Student: The target is thiamine biosynthesis protein ThiI from Gammaproteobacteria, possibly a single domain of it: MILDIRSIDEQEDKPLKVEGIDVVSLPFYKLSTKFGDLDQNRTWLLWCERGVMSRLQALYLREQGFNNVKVYRP

The starting antibody Fv has heavy (HC) and light (LC) chains, each numbered sequentially: VH: EVQLVESGGGLVQPGGSLKLSCAASGFTFRFYYMNWVRQAPGKGLEWVARILTVEGLIDTYYADSVKDRFTISRDDSKNTAYLQMNNLKTEDTAVYYCAREDYFKTPSLDYWGQGTLVTVSS VL: QTVVTQEPSLTVSPGGTVTLTCGSSTGAVKEEHLPNWVQQKPGQAPRGLIGSTSIRLSGTPARFSGSLLGGKAALTLSGVQPEDEAEYYCLLILPDSLVFGGGTKLTVL

Here is the predicted structure of the unmutated complex.
Amino acid sequence: MILDIRSIDEQEDKPLKVEGIDVVSLPFYKLSTKFGDLDQNRTWLLWCERGVMSRLQALYLREQGFNNVKVYRP
Amino acid sequence: EVQLVESGGGLVQPGGSLKLSCAASGFTFRFYYMNWVRQAPGKGLEWVARILTVEGLIDTYYADSVKDRFTISRDDSKNTAYLQMNNLKTEDTAVYYCAREDYFKTPSLDYWGQGTLVTVSS
Amino acid sequence: QTVVTQEPSLTVSPGGTVTLTCGSSTGAVKEEHLPNWVQQKPGQAPRGLIGSTSIRLSGTPARFSGSLLGGKAALTLSGVQPEDEAEYYCLLILPDSLVFGGGTKLTVL
Repeated sequence: MILDIRSIDEQEDKPLKVEGIDVVSLPFYKLSTKFGDLDQNRTWLLWCERGVMSRLQALYLREQGFNNVKVYRP
Repeated sequence: EVQLVESGGGLVQPGGSLKLSCAASGFTFRFYYMNWVRQAPGKGLEWVARILTVEGLIDTYYADSVKDRFTISRDDSKNTAYLQMNNLKTEDTAVYYCAREDYFKTPSLDYWGQGTLVTVSS
Repeated sequence: QTVVTQEPSLTVSPGGTVTLTCGSSTGAVKEEHLPNWVQQKPGQAPRGLIGSTSIRLSGTPARFSGSLLGGKAALTLSGVQPEDEAEYYCLLILPDSLVFGGGTKLTVL
């Protein structure tokens, strides 16, 4: 599962579509409070356009004890 | 206790250079953007530059007014951010603050240093 | 170039209520612009007050609240105290830049 962590405006302006893979929206400014509410039996691949924010957020979530998070690298 | 301590300010002539330092303590430095914000005498706050380093990637941004003259950097092993200021102009005269940016928990400039004065004068 | 606009000055009586606003030249201020409020008392360094629209930062008294109102960010002070006399800066955190407003001088009389 891909987690698009861009702002809502960025997602609407340039929707991410990946064939054969579901993309779920969770903007970065809600990620810290909402990631734990996602299905924890799934691995979530964080994505943003430059890859810097997705790497930072993945690192922070792992430090908080989430092991089901990686970075999507197209 | 989060602390940020700026240093390196002083008096310099136009065209000169200074390097500012921001020593940080009390938090995991590598998780935070570090920012420089300046305030000219009697004026408001102006953002100058922003830096994060994550897994070897360096993410930097500059205000247009300082682009190509100022360079922000950081050394995560020393918990220190830097601002190299070249070709200084009188309009660069200000108190320079460093500020921590929490980009994950509560996106904000949450902690600020006390500032260091840079005076650019003939 | 984004310009952030604030009232230059406001006056409020002790115990009163005042709302400071923060507008953007590019349109409505939204949650994704991450509005911040920064307080600076005379002769002091700035301090973070509100982050991410409405979240009180460490040490921020409960009489301060942040919101989005009418396409602007808003800082509401209820039960204003004399020590709230300060300059208040709005900050928008945008993808490529951080933009401060001009600041609002709040006078408590």

Tutor: Every structure and binding outcome here comes from computation rather than experiment.

Student: How would binding shift if the binder took on HC F104L?

Tutor: It is predicted to stay about the same. In CDR-H3, Phe104 lies against target Ser32, Gln57, Tyr60 and Leu61. Leucine keeps the backbone hydrogen bond to Ser32 and settles against target Leu56, Gln57 and Tyr60, so another sizeable nonpolar side chain seems adequate. The starting design remains the incumbent, our best so far.

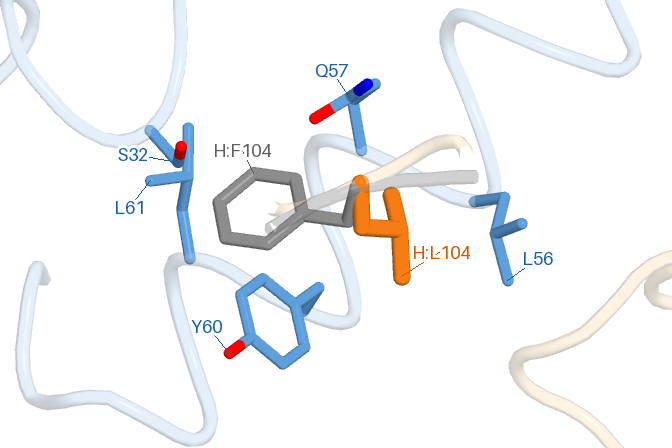
HC F104L beside target Ser32, Leu56, Gln57, Tyr60 and Leu61, with the old side chain gray, the new one orange and target residues blue. The close-ups each come from a single predicted structure, whose polar contacts are dashed; only those that persist from model to model count as bonds in the text.

Student: Does HC R30L make the binder stick better?

Tutor: No, predicted binding stays roughly where it was. This CDR-H1 arginine only grazes target Leu59, and leucine only grazes target Leu56 and Leu59. The position seems too peripheral to matter much, and HC Arg30 stays.

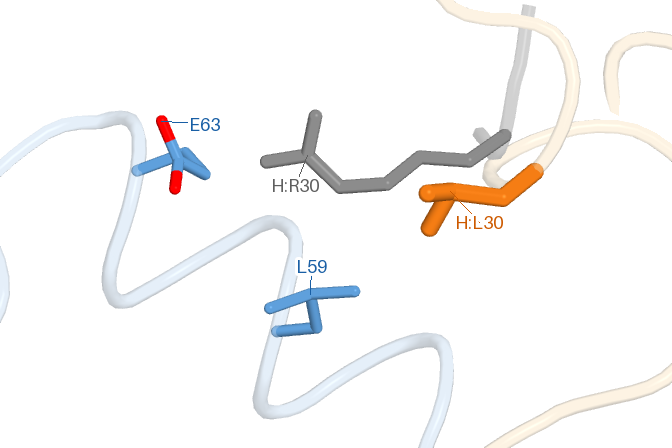
HC R30L with target Leu59 and Glu63.

Student: Up, down or flat: what do HC Y33M and LC P95K do together?

Tutor: Up, by prediction, and both enter the incumbent. HC Tyr33 hardly reaches target Leu56, whereas the flexible methionine rests against target Met53. In CDR-L3, Pro95 has no lasting contact, while lysine forms a salt bridge with target Glu10. HC Tyr103 also gains a backbone hydrogen bond to target Gln57. Nonpolar packing and charge pairing could each help, but this round cannot separate the mutations.

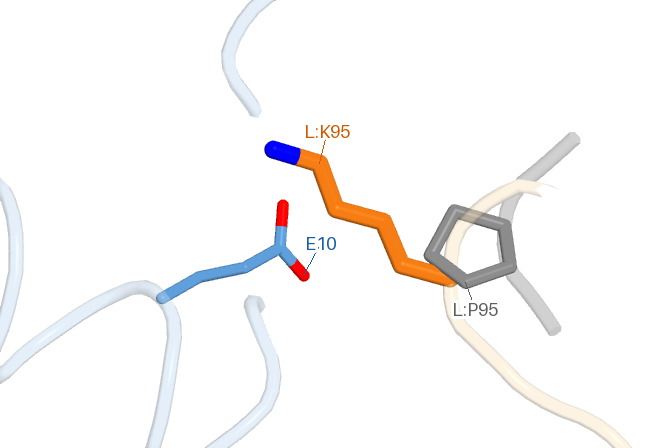
LC P95K with target Glu10.

Student: How does HC Y103M bind compared with that new incumbent?

Tutor: More tightly in the model, so it is carried forward. The CDR-H3 tyrosine leans on target Phe28 and Met53. Methionine gives up that packing but keeps the backbone hydrogen bond to target Gln57, while LC Glu31 regains a salt bridge with target Lys30. The local contacts don't explain the gain; perhaps a slimmer side chain lets the surrounding loops settle better.

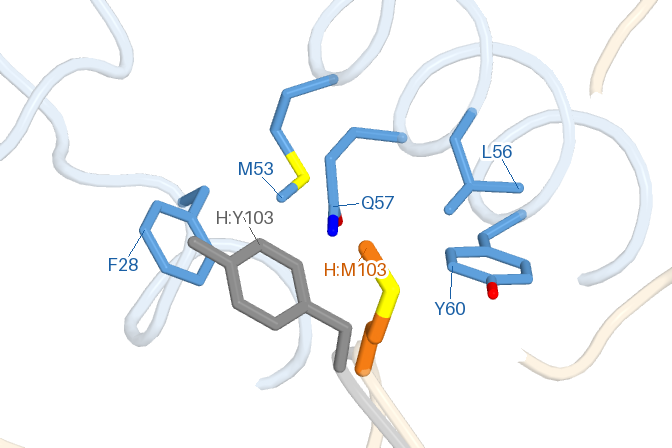
HC Y103M amid target Phe28, Met53, Leu56, Gln57 and Tyr60.

Student: Would HC F31T compromise the binder's hold?

Tutor: Unlikely; the predicted hold is about the same. In CDR-H1, Phe31 covers target Leu59, Tyr60 and Glu63. Threonine loses that packing but retains the backbone hydrogen bond to Tyr60, and the LC Glu31 salt bridge drops out. The ring appears dispensable, though the incumbent keeps it.

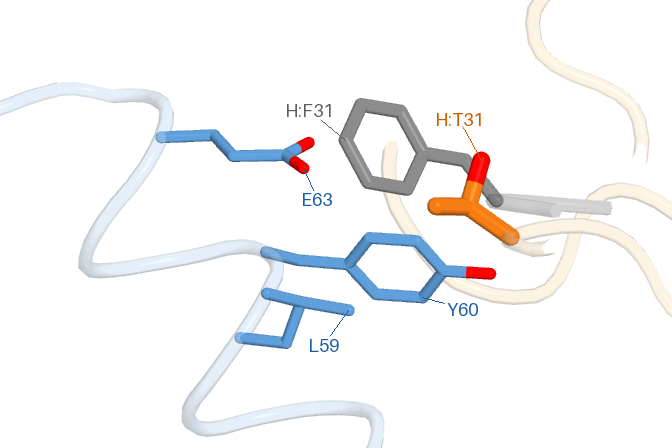
HC F31T with target Leu59, Tyr60 and Glu63.

Student: Does HC V54D raise, lower or preserve binding?

Tutor: It lowers predicted binding sharply. Val54 in CDR-H2 sits against target Arg55 and Leu56. Aspartate makes a salt bridge with Arg55, but both it and HC Leu52 lose contact with Leu56. Stripping water from a charge beside a nonpolar patch probably costs more than the bridge repays. Valine stays.

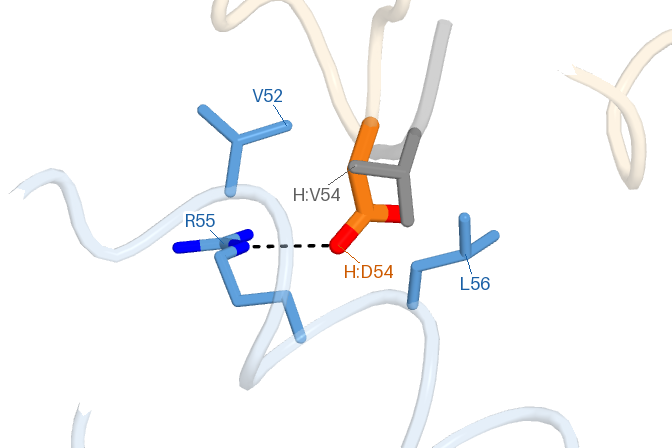
HC V54D near target Val52, Arg55 and Leu56.

Student: What shift would HC F31Y bring?

Tutor: Essentially none is predicted. Tyrosine preserves phenylalanine's contacts with target Leu59, Tyr60 and Glu63 and adds a hydrogen bond to Glu63, while HC Phe104 loses touch with target Leu31. The new bond may merely replace one to water. The incumbent stands.

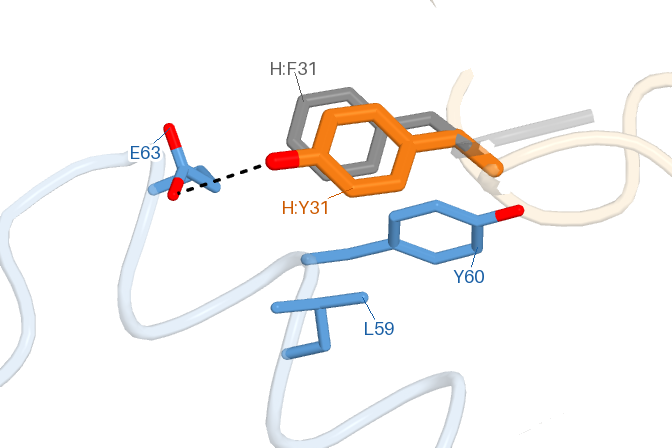
HC F31Y with target Leu59, Tyr60 and Glu63.

Student: Does the binder stick better with HC V54A?

Tutor: No, computed binding is worse, so the mutation is dropped. Valine reaches target Arg55 and Leu56, but alanine makes no consistent contact. Taken with aspartate, this suggests that the position needs some nonpolar bulk, and that shrinking it costs less than adding a negative charge.

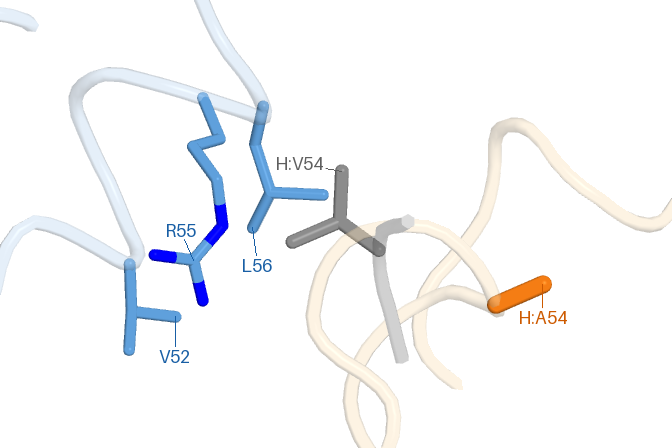
HC V54A near target Val52, Arg55 and Leu56.

Student: Up, down or flat for HC L52W?

Tutor: Down, in the prediction. This CDR-H2 leucine fits against target Val52 and Leu56, and tryptophan touches those plus target Met53. The contacts alone don't account for the loss, though the large, rigid ring may fit awkwardly against the helix. Leucine is retained.

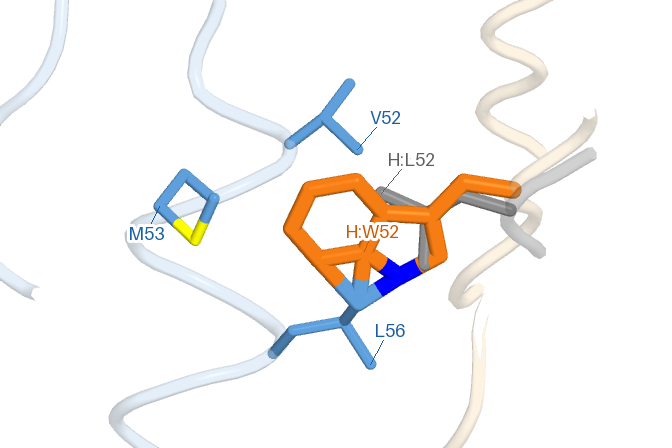
HC L52W with target Val52, Met53 and Leu56.

Student: How does a variant with both HC F31N and HC F104N compare with the incumbent?

Tutor: It is predicted to bind far more weakly, and neither mutation is kept. HC Asn31 keeps the backbone hydrogen bond to target Tyr60 and trades the ring's packing for a hydrogen bond to target Glu63. HC Phe104 spans target Leu31, Ser32, Tyr60, Leu61 and Gln64, but asparagine touches only Tyr60 and loses the backbone bond to Ser32. Since HC position 31 tolerates threonine, I suspect the small polar residue at 104, although it is never tried alone.

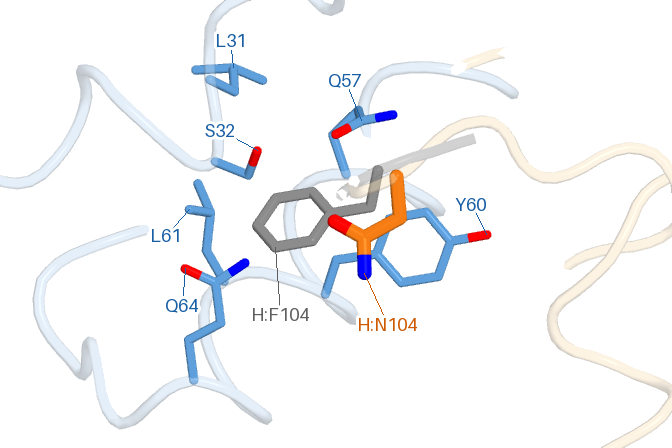
HC F104N amid target Leu31, Ser32, Gln57, Tyr60, Leu61 and Gln64.

Student: Is HC Y32I likely to loosen the hold?

Tutor: No, the modelled hold hardly changes. Either side chain at this CDR-H1 position just brushes target Tyr60, so there seems little to lose. HC Val54 slips away from target Leu56 without evident cost. The incumbent keeps tyrosine.

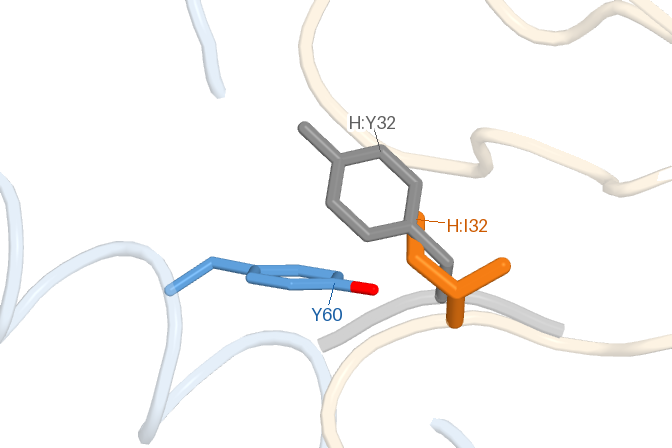
HC Y32I with target Tyr60.

Student: Does HC L57Y raise, lower or preserve binding?

Tutor: It preserves predicted binding, so leucine remains. In CDR-H2, Leu57 rests on target Arg55, and tyrosine extends to target Val52 as well. However, HC Glu55 loses its packing and salt bridge with Arg55. These changes may cancel, or each may matter little.

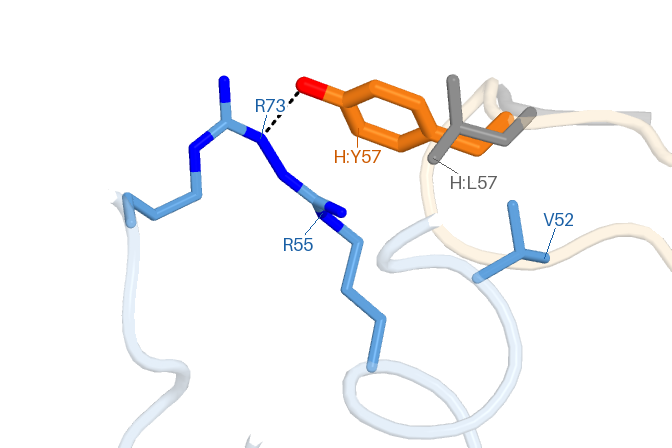
HC L57Y near target Val52, Arg55 and Arg73.

Student: How would binding respond to HC E55D?

Tutor: It is expected to stay level. The CDR-H2 glutamate lies along target Arg55 and pairs with its charge, while the shorter aspartate scarcely reaches it. HC Val54 again loses target Leu56. The salt bridge apparently contributes little, and the incumbent is unchanged.

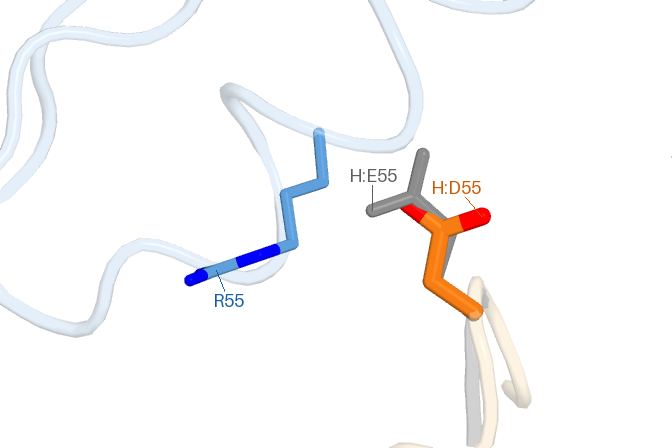
HC E55D with target Arg55.

Student: Would HC E101L make the binder stick better?

Tutor: Yes, predicted binding improves, and the mutation joins the incumbent. Neither glutamate nor leucine at this CDR-H3 position steadily touches the target, and HC Val54 even loses its contact with target Leu56, so the contacts offer no explanation. An indirect effect on loop shape or charge is possible.

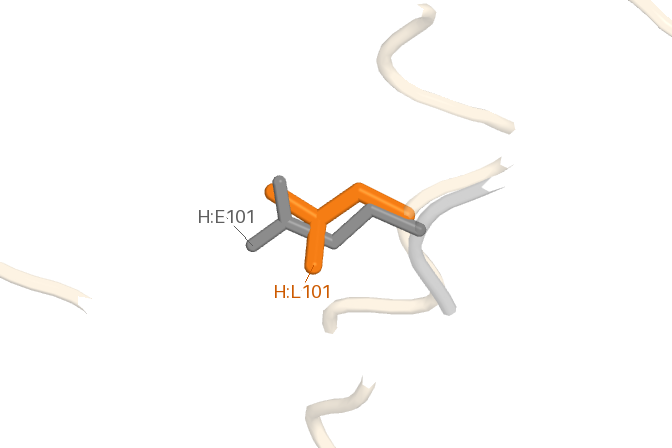
HC E101L, with no target residue close enough to be drawn.

Student: Is LC L34D up, down or flat?

Tutor: Down, with a large predicted loss. Leu34 in CDR-L1 nestles against target Phe28 and Tyr29, which aspartate only skims. LC Glu31 loses its bridge to target Lys30, and HC Phe104 loses target Leu31, although HC Glu55 gains a bridge to target Arg73. A carboxylate is probably a poor partner for those aromatic rings. Leucine stays.

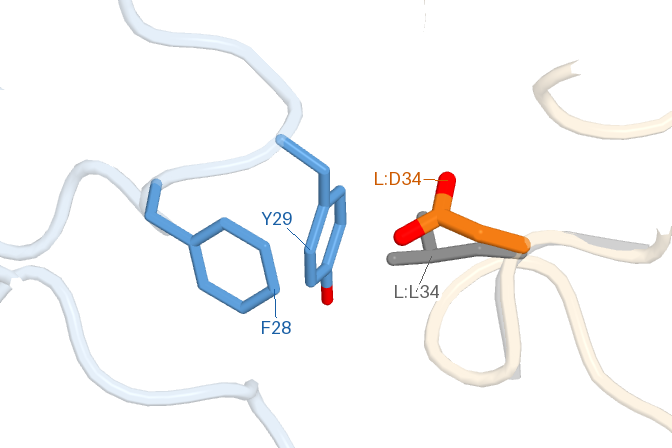
LC L34D with target Phe28 and Tyr29.

Student: How does HC F31L bind relative to the incumbent?

Tutor: About equally, by prediction, so it is not adopted. Leucine keeps the packing against target Leu59 and Tyr60 and the backbone hydrogen bond to Tyr60. It leaves target Glu63, which pairs with HC Arg30 instead. Again, the side chain at HC position 31 seems to matter little.

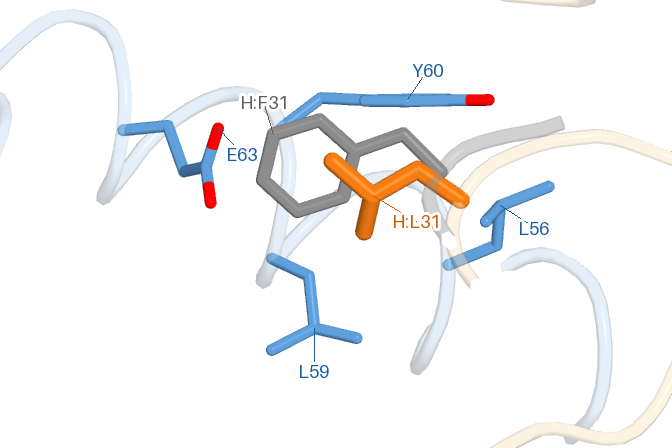
HC F31L near target Leu56, Leu59, Tyr60 and Glu63.

Student: Would HC E55T together with LC L34I compromise the hold?

Tutor: Yes, the predicted hold weakens, and both are set aside. Threonine loses glutamate's packing and salt bridge with target Arg55. Isoleucine, like leucine, meets target Phe28 and Tyr29, while HC Phe104 loses target Leu31. Losing that salt bridge is tolerated in earlier rounds, so isoleucine's different branching may matter, but neither mutation can be singled out.

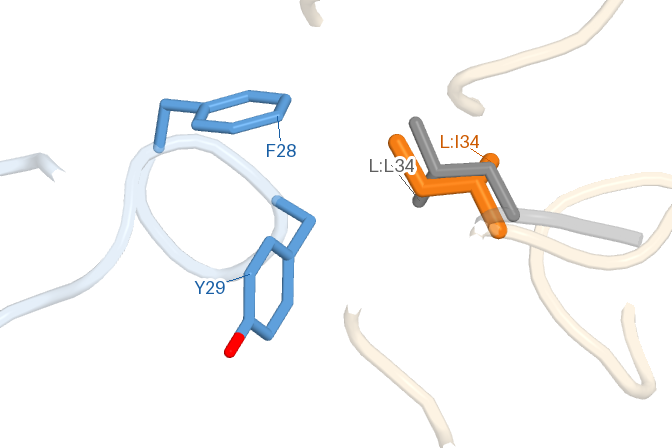
LC L34I with target Phe28 and Tyr29.

Student: Which design ranks best overall?

Tutor: The one carrying HC Y33M, HC E101L, HC Y103M and LC P95K. It is predicted to bind far better than the start, with moderate confidence in its modelled interface: VH: EVQLVESGGGLVQPGGSLKLSCAASGFTFRFYMMNWVRQAPGKGLEWVARILTVEGLIDTYYADSVKDRFTISRDDSKNTAYLQMNNLKTEDTAVYYCARLDMFKTPSLDYWGQGTLVTVSS VL: QTVVTQEPSLTVSPGGTVTLTCGSSTGAVKEEHLPNWVQQKPGQAPRGLIGSTSIRLSGTPARFSGSLLGGKAALTLSGVQPEDEAEYYCLLILKDSLVFGGGTKLTVL

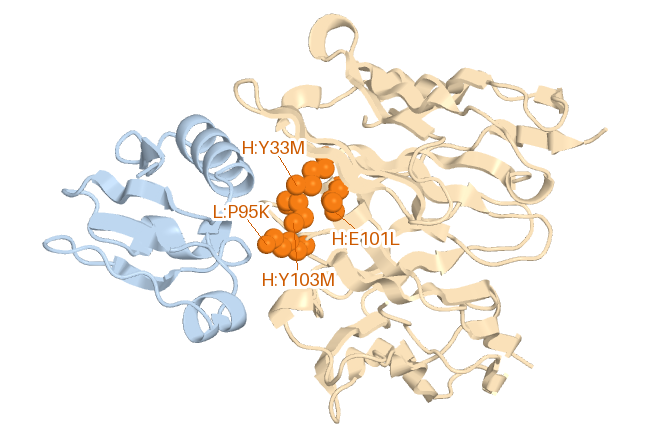
The whole final complex, with the target pale blue, the binder pale orange and side chains that differ from the start as orange spheres.

Student: What does this target want from a binder?

Tutor: The predictions favor well-fitted nonpolar side chains at the main contacts: leucine at LC 34 against target Phe28 and Tyr29, valine at HC 54 beside target Arg55, leucine at HC 52 against target Leu56, and phenylalanine or leucine at HC 104 near target Tyr60.

They also favor methionine at HC 103, which touches target Phe28 in the final model, leucine at HC 101, and HC Met33 together with LC Lys95, though that pair shows no steady target contact in the final model. HC Asp59 and HC Tyr61 engage target Arg50, and LC Lys30 pairs with target Asp9, but no round tests their worth. HC positions 30, 31, 32, 55 and 57 tolerate the single mutations tried.

The predictions argue against aspartate at HC 54 or LC 34, alanine at HC 54, tryptophan at HC 52 and probably a small polar residue at HC 104. In these models, a new salt bridge or hydrogen bond does not make up for spoiling the central nonpolar fit.